A site made largely of flat β-strands, lined with aliphatic and aromatic side chains and dotted with polar ones, poses a problem of fit: a binder has to bury greasy surface without stranding polar groups. Here the site belonged to an OmpA-like transmembrane domain-containing outer membrane protein from Oceanospirillaceae.

Target sequence: MAPFRLVAASLLLCSASNLYADGGFVSLQTGITDSQDMDSFGTPVKVNFGPNITDSLALEFGLLDMGEAGYDDPSIDFSEADREQAPVFRGVGSGTVSQQSANDDEPASSTYRGLSTIRPQGFLVMLRYRIQLLEQLDFFLKTGANIWSGDYQQTEITAQVDASGEPVVTQVKGKQGKASAVDQITGGGFIWHAGNGFAARAELVTTALDSQDFERVRFQLVTLGVHYEF

Starting binder, an 89-residue minibinder: DKKIVKFIYEAMILFSQSLIASYKNAKEKNNGFPTKLFKIAFKMLYKFLKEFEKQYKKYLSKEEKKKLKKVLKDIKEMLKEIDEKEKKQ

Predicted starting complex, target first:
Amino acid sequence: MAPFRLVAASLLLCSASNLYADGGFVSLQTGITDSQDMDSFGTPVKVNFGPNITDSLALEFGLLDMGEAGYDDPSIDFSEADREQAPVFRGVGSGTVSQQSANDDEPASSTYRGLSTIRPQGFLVMLRYRIQLLEQLDFFLKTGANIWSGDYQQTEITAQVDASGEPVVTQVKGKQGKASAVDQITGGGFIWHAGNGFAARAELVTTALDSQDFERVRFQLVTLGVHYEF
Amino acid sequence: DKKIVKFIYEAMILFSQSLIASYKNAKEKNNGFPTKLFKIAFKMLYKFLKEFEKQYKKYLSKEEKKKLKKVLKDIKEMLKEIDEKEKKQ
């Protein structure tokens, strides 16, 4: 099922007030963000809510601020570079490198393009399935859609060895913008019920931000928080 | 581009209705539910809606803008109700 159709079906279901016959929930969580594609991270905040559809299945809406993630500019290795051999970018992360061969007028050059920062904020629509492990302890899995937008910055760097044999950076260009997309988000965790509807909640989710504006960035979030069943 | 903006708009309207329904159901069960969790949720949703309004207002029709403003008003009313309930405690 395409992500848009899953989200649309979930939203239509949530407008039926009889879905709350088995109660609902609300939770607030924070934790850490991590990514193999980024170097630094802010603190995520997530609010979840929705109806319990059955004893095991809940429709889970979320509001997610992932914080600002960053990636440092790559280093440039000129050690084997000359007019015919472009410099090499090291530590490019999710960025891309393109090369232009030398010609009569210009030496060989390399151009790096990569995401420098992004602060994703999103609406989550997920189905959560729970399994009771112990009297007070649930394990759950969940999957759904992350409808996100975020402010981003990209950096473009061009490097070469000039006609005199000197290493030079001929261009450093920044680009800023906003990106929006719908991506899959999947995760799982534990809910420990403390009584009177209150519980502690821990979860791990994984998602990717796949936008036309930059190369796909993968994220994992580990969060802890308060969960309330009503 | 314009298609995803319209999709996000529809999602935000239904999210707002769903959060209000969740709040009303929690209140109906009359179990001393934690108003602060809902307060945080409504504040966060209001912030997201206002940012969307400022950023993408020109892509919305007159009817869509009117509906968005009504939703923002409804959320403010829920926050006001929560504040009054907390003062009585």

All structures and binding effects were computed, so however plausible, they remain predictions. The binder met the target through two helices and the loop between them. Each design was built on the best one so far, the template, and compared with it.

The first design carried F7Y, N25F, A41E and F48N, and computationally it bound far less favorably than the template. No reliable pose emerged. In helix 2, the binder's Phe48 had lain against target Leu63, Leu64, Gln121 and Phe123, a patch that a small amide would cover poorly. Glu41 also put a charge near target Val47 and Leu63, though neither substitution was isolated.

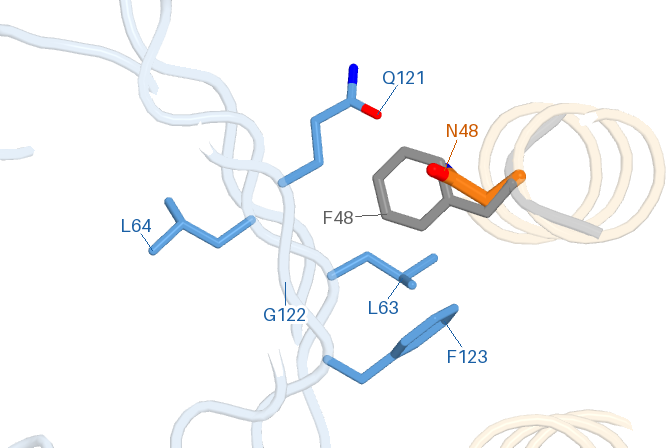
F48N beside target Leu63, Leu64, Gln121 and Phe123, with the old side chain gray, the new one orange and target residues blue. The close-ups each come from a single predicted structure, whose polar contacts are dashed; a bond that most other predictions lack is treated as absent in the text.

For S18G, S22A, L37I and L45V, the result was a loss in predicted binding. The binder's Gly18 and Ala22 lacked the hydrogen bonds that both serines had made to target Tyr20, and the shorter Val45 only grazed target Leu63. Ile37 kept leucine's contacts with target Val26 and Leu28, so the cost probably arose elsewhere.

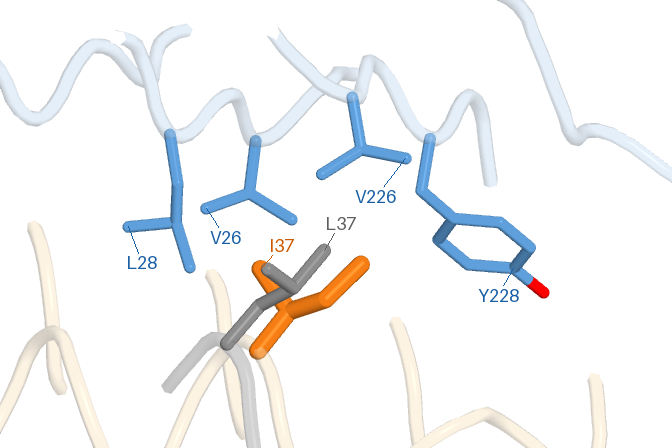
L37I near target Val26 and Leu28.

The modelled effect of K3E, P34G and Q55A was severely detrimental. The complex had no dependable pose. The binder's Lys3 had made no lasting contact, whereas Pro34 had rested on target Phe198 and Tyr228, and Gln55 on target Lys178. Glycine may have both removed packing and loosened the loop.

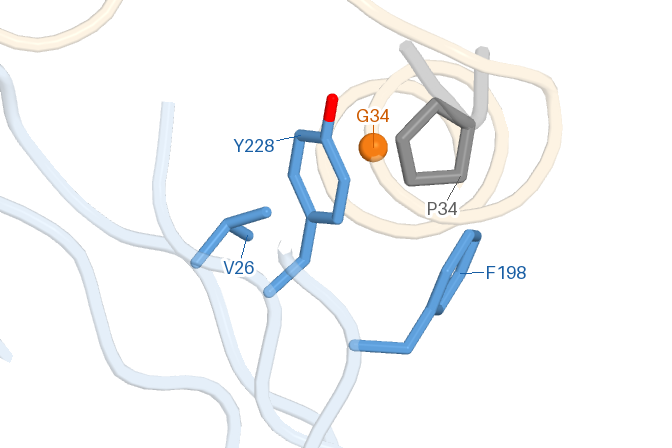
P34G laid onto the template's pose, near target Phe198 and Tyr228.

Together, F15I, S18L, I40W and F48E appeared to compromise predicted binding heavily. The binder could not be placed with confidence. Its Phe15, in helix 1, had spanned target Leu11, Phe49, Phe61, Leu63, Phe123 and Val125. Isoleucine offered less surface there, while Glu48 replaced another aromatic ring with a carboxylate, which is costly to bury.

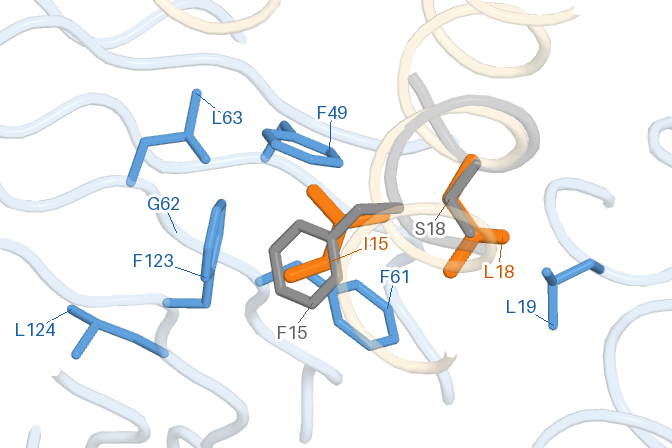
F15I and S18L near target Phe49, Phe61, Leu63 and Phe123.

The binder carrying I4M, I8L and F33K was computed to bind much worse than the template. Its pose was uncertain. Binder Ile4 had touched target Phe4 and Ala181, and binder Ile8 target Ile147, and both replacements stayed hydrophobic. The sharpest chemical change was in the loop, where lysine replaced a ring that had leaned on target Tyr228.

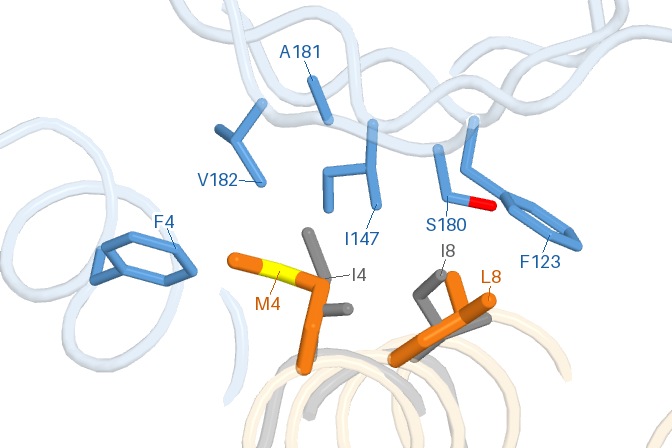
I4M and I8L laid onto the template's pose, near target Phe4, Ile147 and Ala181.

With F15L, L19F and L37Y, the prediction was a large loss. Again no credible pose formed. The binder gave up its ring at position 15 and gained bulk at 19, by target Phe49, and at 37, by target Val26 and Leu28. All the new side chains were largely nonpolar, suggesting that shape mattered as well as greasiness.

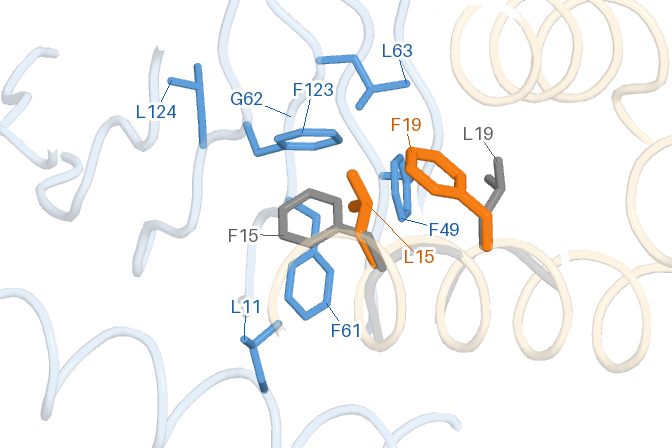
F15L and L19F laid onto the template's pose, near target Phe49, Phe61 and Phe123.

The predicted effect of I8L, M12N and S18Q was strongly favorable. The binder's Gln18 kept the backbone hydrogen bond to target Tyr20 and the packing on Phe61. Binder Asn12 still met target Phe123, and Leu8 only brushed target Ile147. The new contacts came from unchanged residues: binder Phe15 reached target Leu124, Phe48 reached target Gly122, and Glu51 hydrogen-bonded to target Gln121. The helices may have settled better, though no single substitution could be credited. This design became the template.

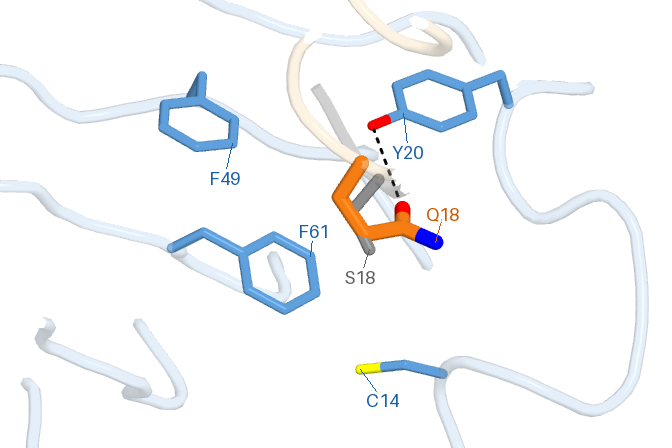
S18Q near target Cys14, Tyr20 and Phe61.

In the calculations, F7R, F15K, N25A and A26K appeared to weaken binding drastically. No trustworthy pose remained. Positive charges replaced binder Phe7, which had packed among target Phe4, Val7, Leu11, Ile147 and Val182, as well as Phe15 and the small Ala26 against target Phe230. These nonpolar surroundings probably could not compensate them.

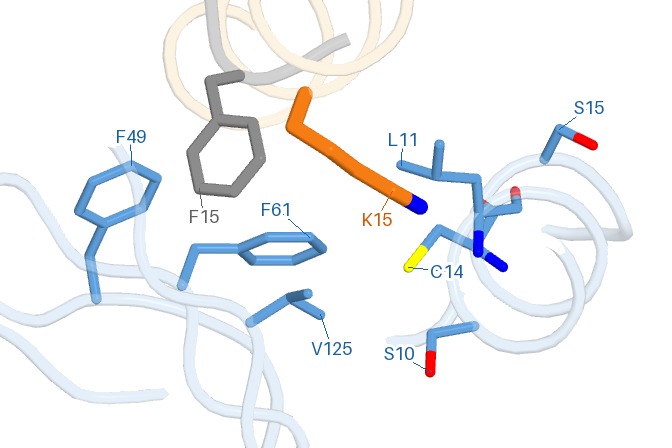
F15K laid onto the template's pose, near target Phe49, Phe61 and Val125.

Computationally, the design with L14F, F15S, S22M and K47E bound very unfavorably relative to the template. Its placement was unresolved. In the binder, Ser15 removed the central ring, Met22 lacked the hydroxyl that had bonded to target Tyr20, and Glu47 put a like charge where lysine had paired with target Asp65.

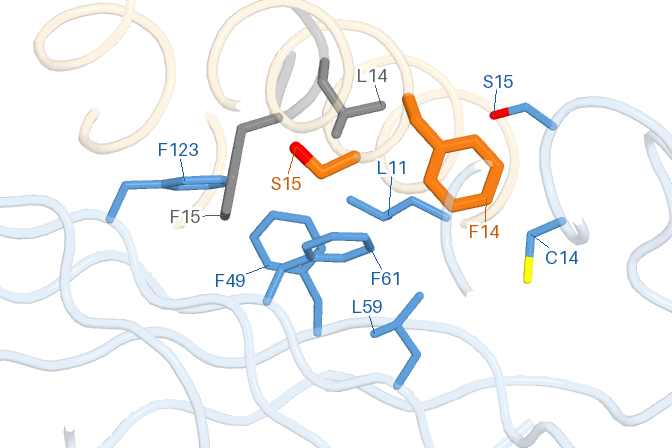
F15S and L14F near target Leu11, Phe61 and Phe123.

For F15A, A21M, N25D and M44Q, modelled binding fell far below the template's. A pose survived, in which binder Ala15 retained target Phe123 but lost Phe61, Leu124 and Val125. Binder Asp25 left target Tyr20, and Gln44 lost target Val45, Leu64 and Asp65. Packing of binder Met21 on target Tyr20 evidently did not make up the difference.

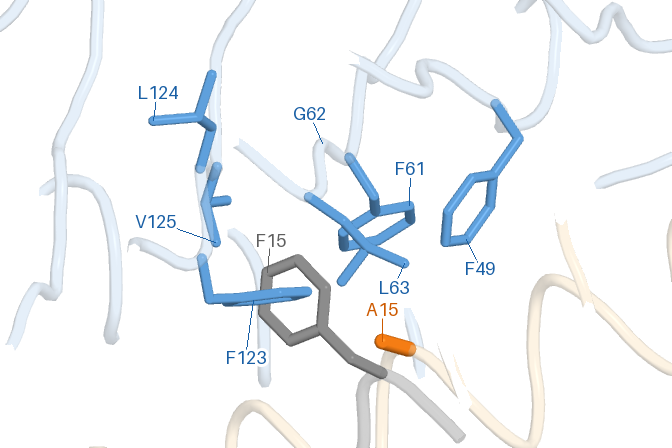
F15A near target Phe61, Phe123, Leu124 and Val125.

The computed effect of F7Y, A26E, A41S and M44I was highly detrimental. No pose was convincing. The binder's flexible Met44 had stretched across target Val45, Leu63, Leu64 and Asp65, which branched isoleucine might not manage. The other substitutions added polar groups beside nonpolar partners, including a carboxylate at target Phe230.

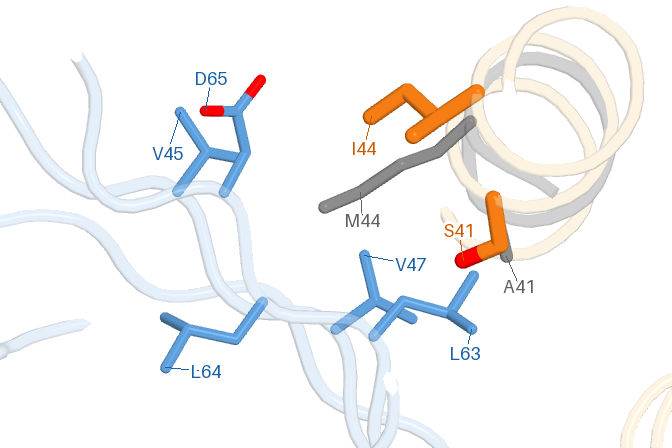
M44I and A41S laid onto the template's pose, near target Val45, Val47 and Leu63.

F7L, N12K and P34I appeared to reduce predicted binding. Binder Leu7 held none of phenylalanine's contacts, while Lys12 stayed on target Phe123. In the loop, Ile34 traded target Phe198 for Val26, and Phe33 shifted from target Tyr228 to Phe198 and Val226. Either the lost packing or the rearranged loop could have been responsible.

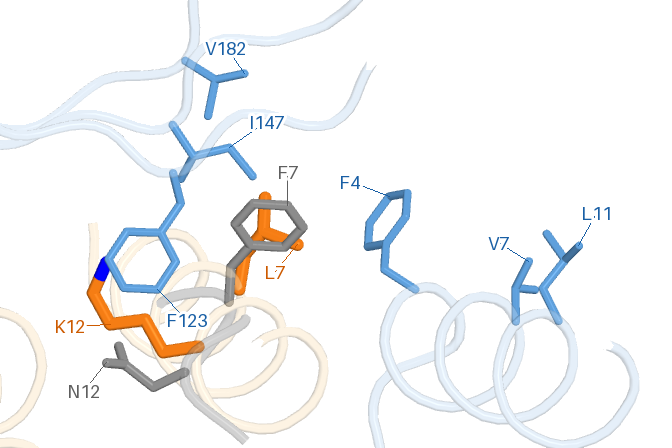
F7L and N12K near target Phe4, Val7, Phe123 and Ile147.

The binder carrying K3E, I4M, F7L and N25K was predicted to bind more favorably than the template. Its Met4 packed on target Ser180, Ala181 and Val182, where isoleucine had by then only skimmed Ser180. Binder Lys25 kept the packing on target Tyr20 and Phe230 and added a hydrogen bond to the Tyr20 backbone, so longer reach plausibly helped at both positions. Binder Leu7 touched only target Ile147, and Glu3 hardly met the target. K3E, I4M and F7L had each appeared in a losing design, showing how little a group's result says about one member. This design became the template.

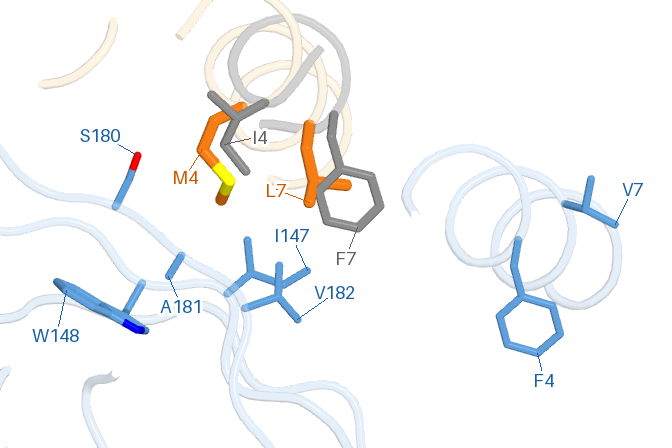
F7L and I4M near target Ile147, Ser180, Ala181 and Val182.

With A26M, F33Y and F38L, the result was a steep drop in computed binding. No firm pose was found. The binder's Ala26 had sat against target Phe230, Phe33 against Tyr228 and Phe38 against Val26. Methionine may have crowded the first contact, but the earlier pose offered no clear explanation.

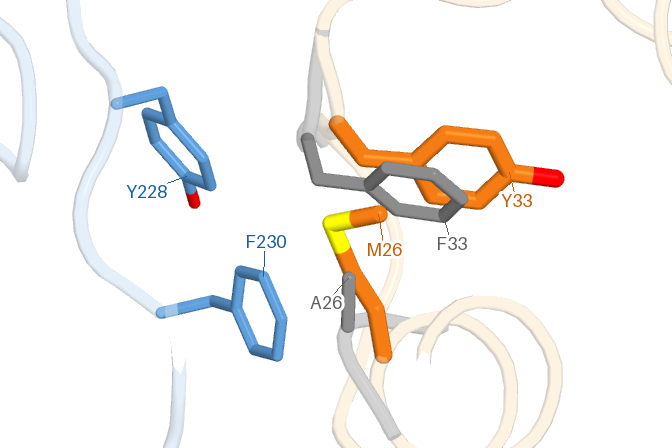
A26M and F33Y laid onto the template's pose, near target Tyr228 and Phe230.

The effect of L14F, F15S, S22Q and K47R on predicted binding was detrimental. Binder Ser15 touched only target Phe123, and Phe14 moved from target Phe61 to Leu11 instead of filling the vacancy. Binder Gln22 left target Tyr20, and the hydrogen bonds from Gln18 and Lys25 to that residue's backbone also vanished. Binder Arg47 preserved the salt bridge to target Asp65, perhaps one reason the loss was milder than in the earlier design with L14F and F15S.

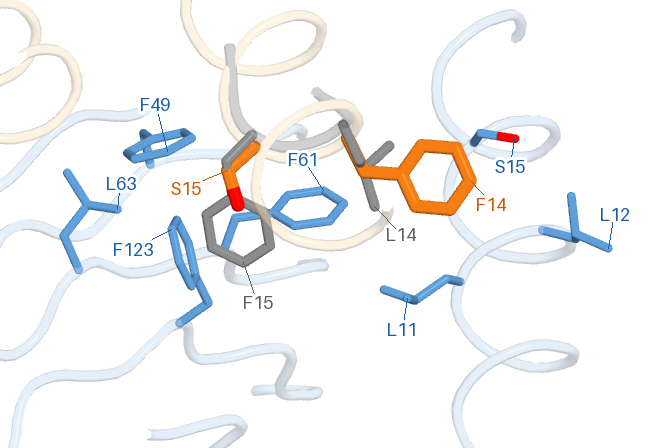
F15S and L14F near target Leu11, Phe49, Phe61 and Phe123.

In the model, A21L, K47S and Q55S appeared neutral for binding. Binder Leu21 added target Ser17 to its contact with Tyr20, and Ser55 still touched target Lys178. Binder Ser47 gave up the salt bridge to target Asp65, while Glu51 formed one with target Lys178 but also approached the like-charged Asp151. Gains and losses may have cancelled, and the template was retained.

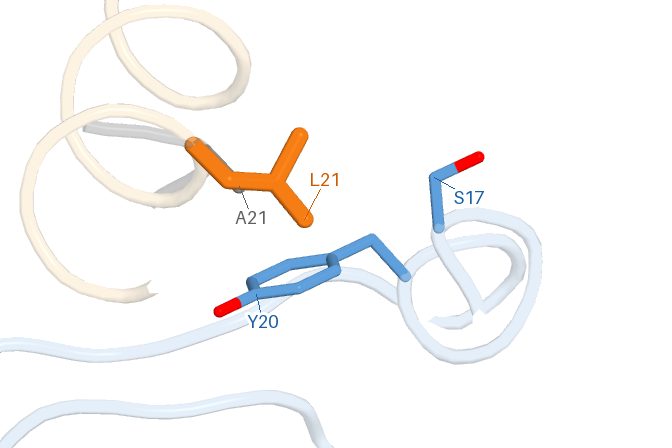
A21L near target Ser17 and Tyr20.

The best design thus combined I8L, M12N and S18Q with K3E, I4M, F7L and N25K. It had a confidently modelled interface and was predicted to bind far better than the starting binder.

Final sequence: DKEMVKLLYEANILFSQQLIASYKKAKEKNNGFPTKLFKIAFKMLYKFLKEFEKQYKKYLSKEEKKKLKKVLKDIKEMLKEIDEKEKKQ

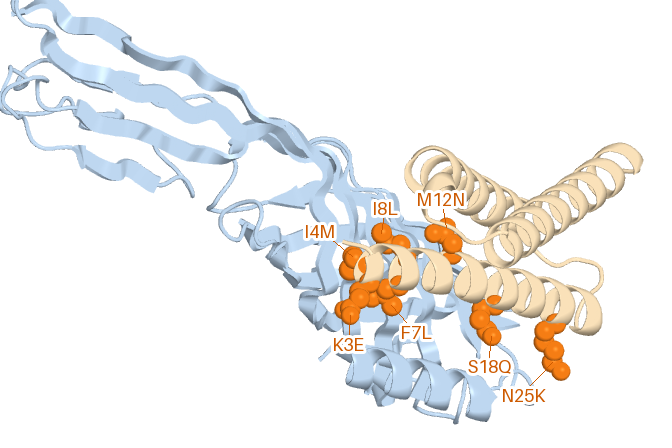
The final complex, with the target pale blue, the binder pale orange and side chains that differ from the start as orange spheres.

The predictions favored a hydrophobic center built on binder Phe15, over target Phe49, Phe61, Leu63 and Phe123, with Phe48 and a flexible Met44 alongside. At one end they favored Phe33 and Pro34 against target Tyr228 and a small Ala26 against target Phe230. Every design that replaced one of these binder residues fared worse, although always with other substitutions present. Around target Tyr20, the preferred binder side chains were hydrogen-bond donors such as Gln18, Ser22 and Lys25. Toward the other end, a long nonpolar Met4 suited the strand around target Ala181, and leucine sufficed at position 7. The binder's Lys47 salt bridge seemed dispensable in at least one setting. The changes to avoid, on these predictions, were shrinking the central aromatics, placing charges on the nonpolar strand face and disturbing the loop between the helices.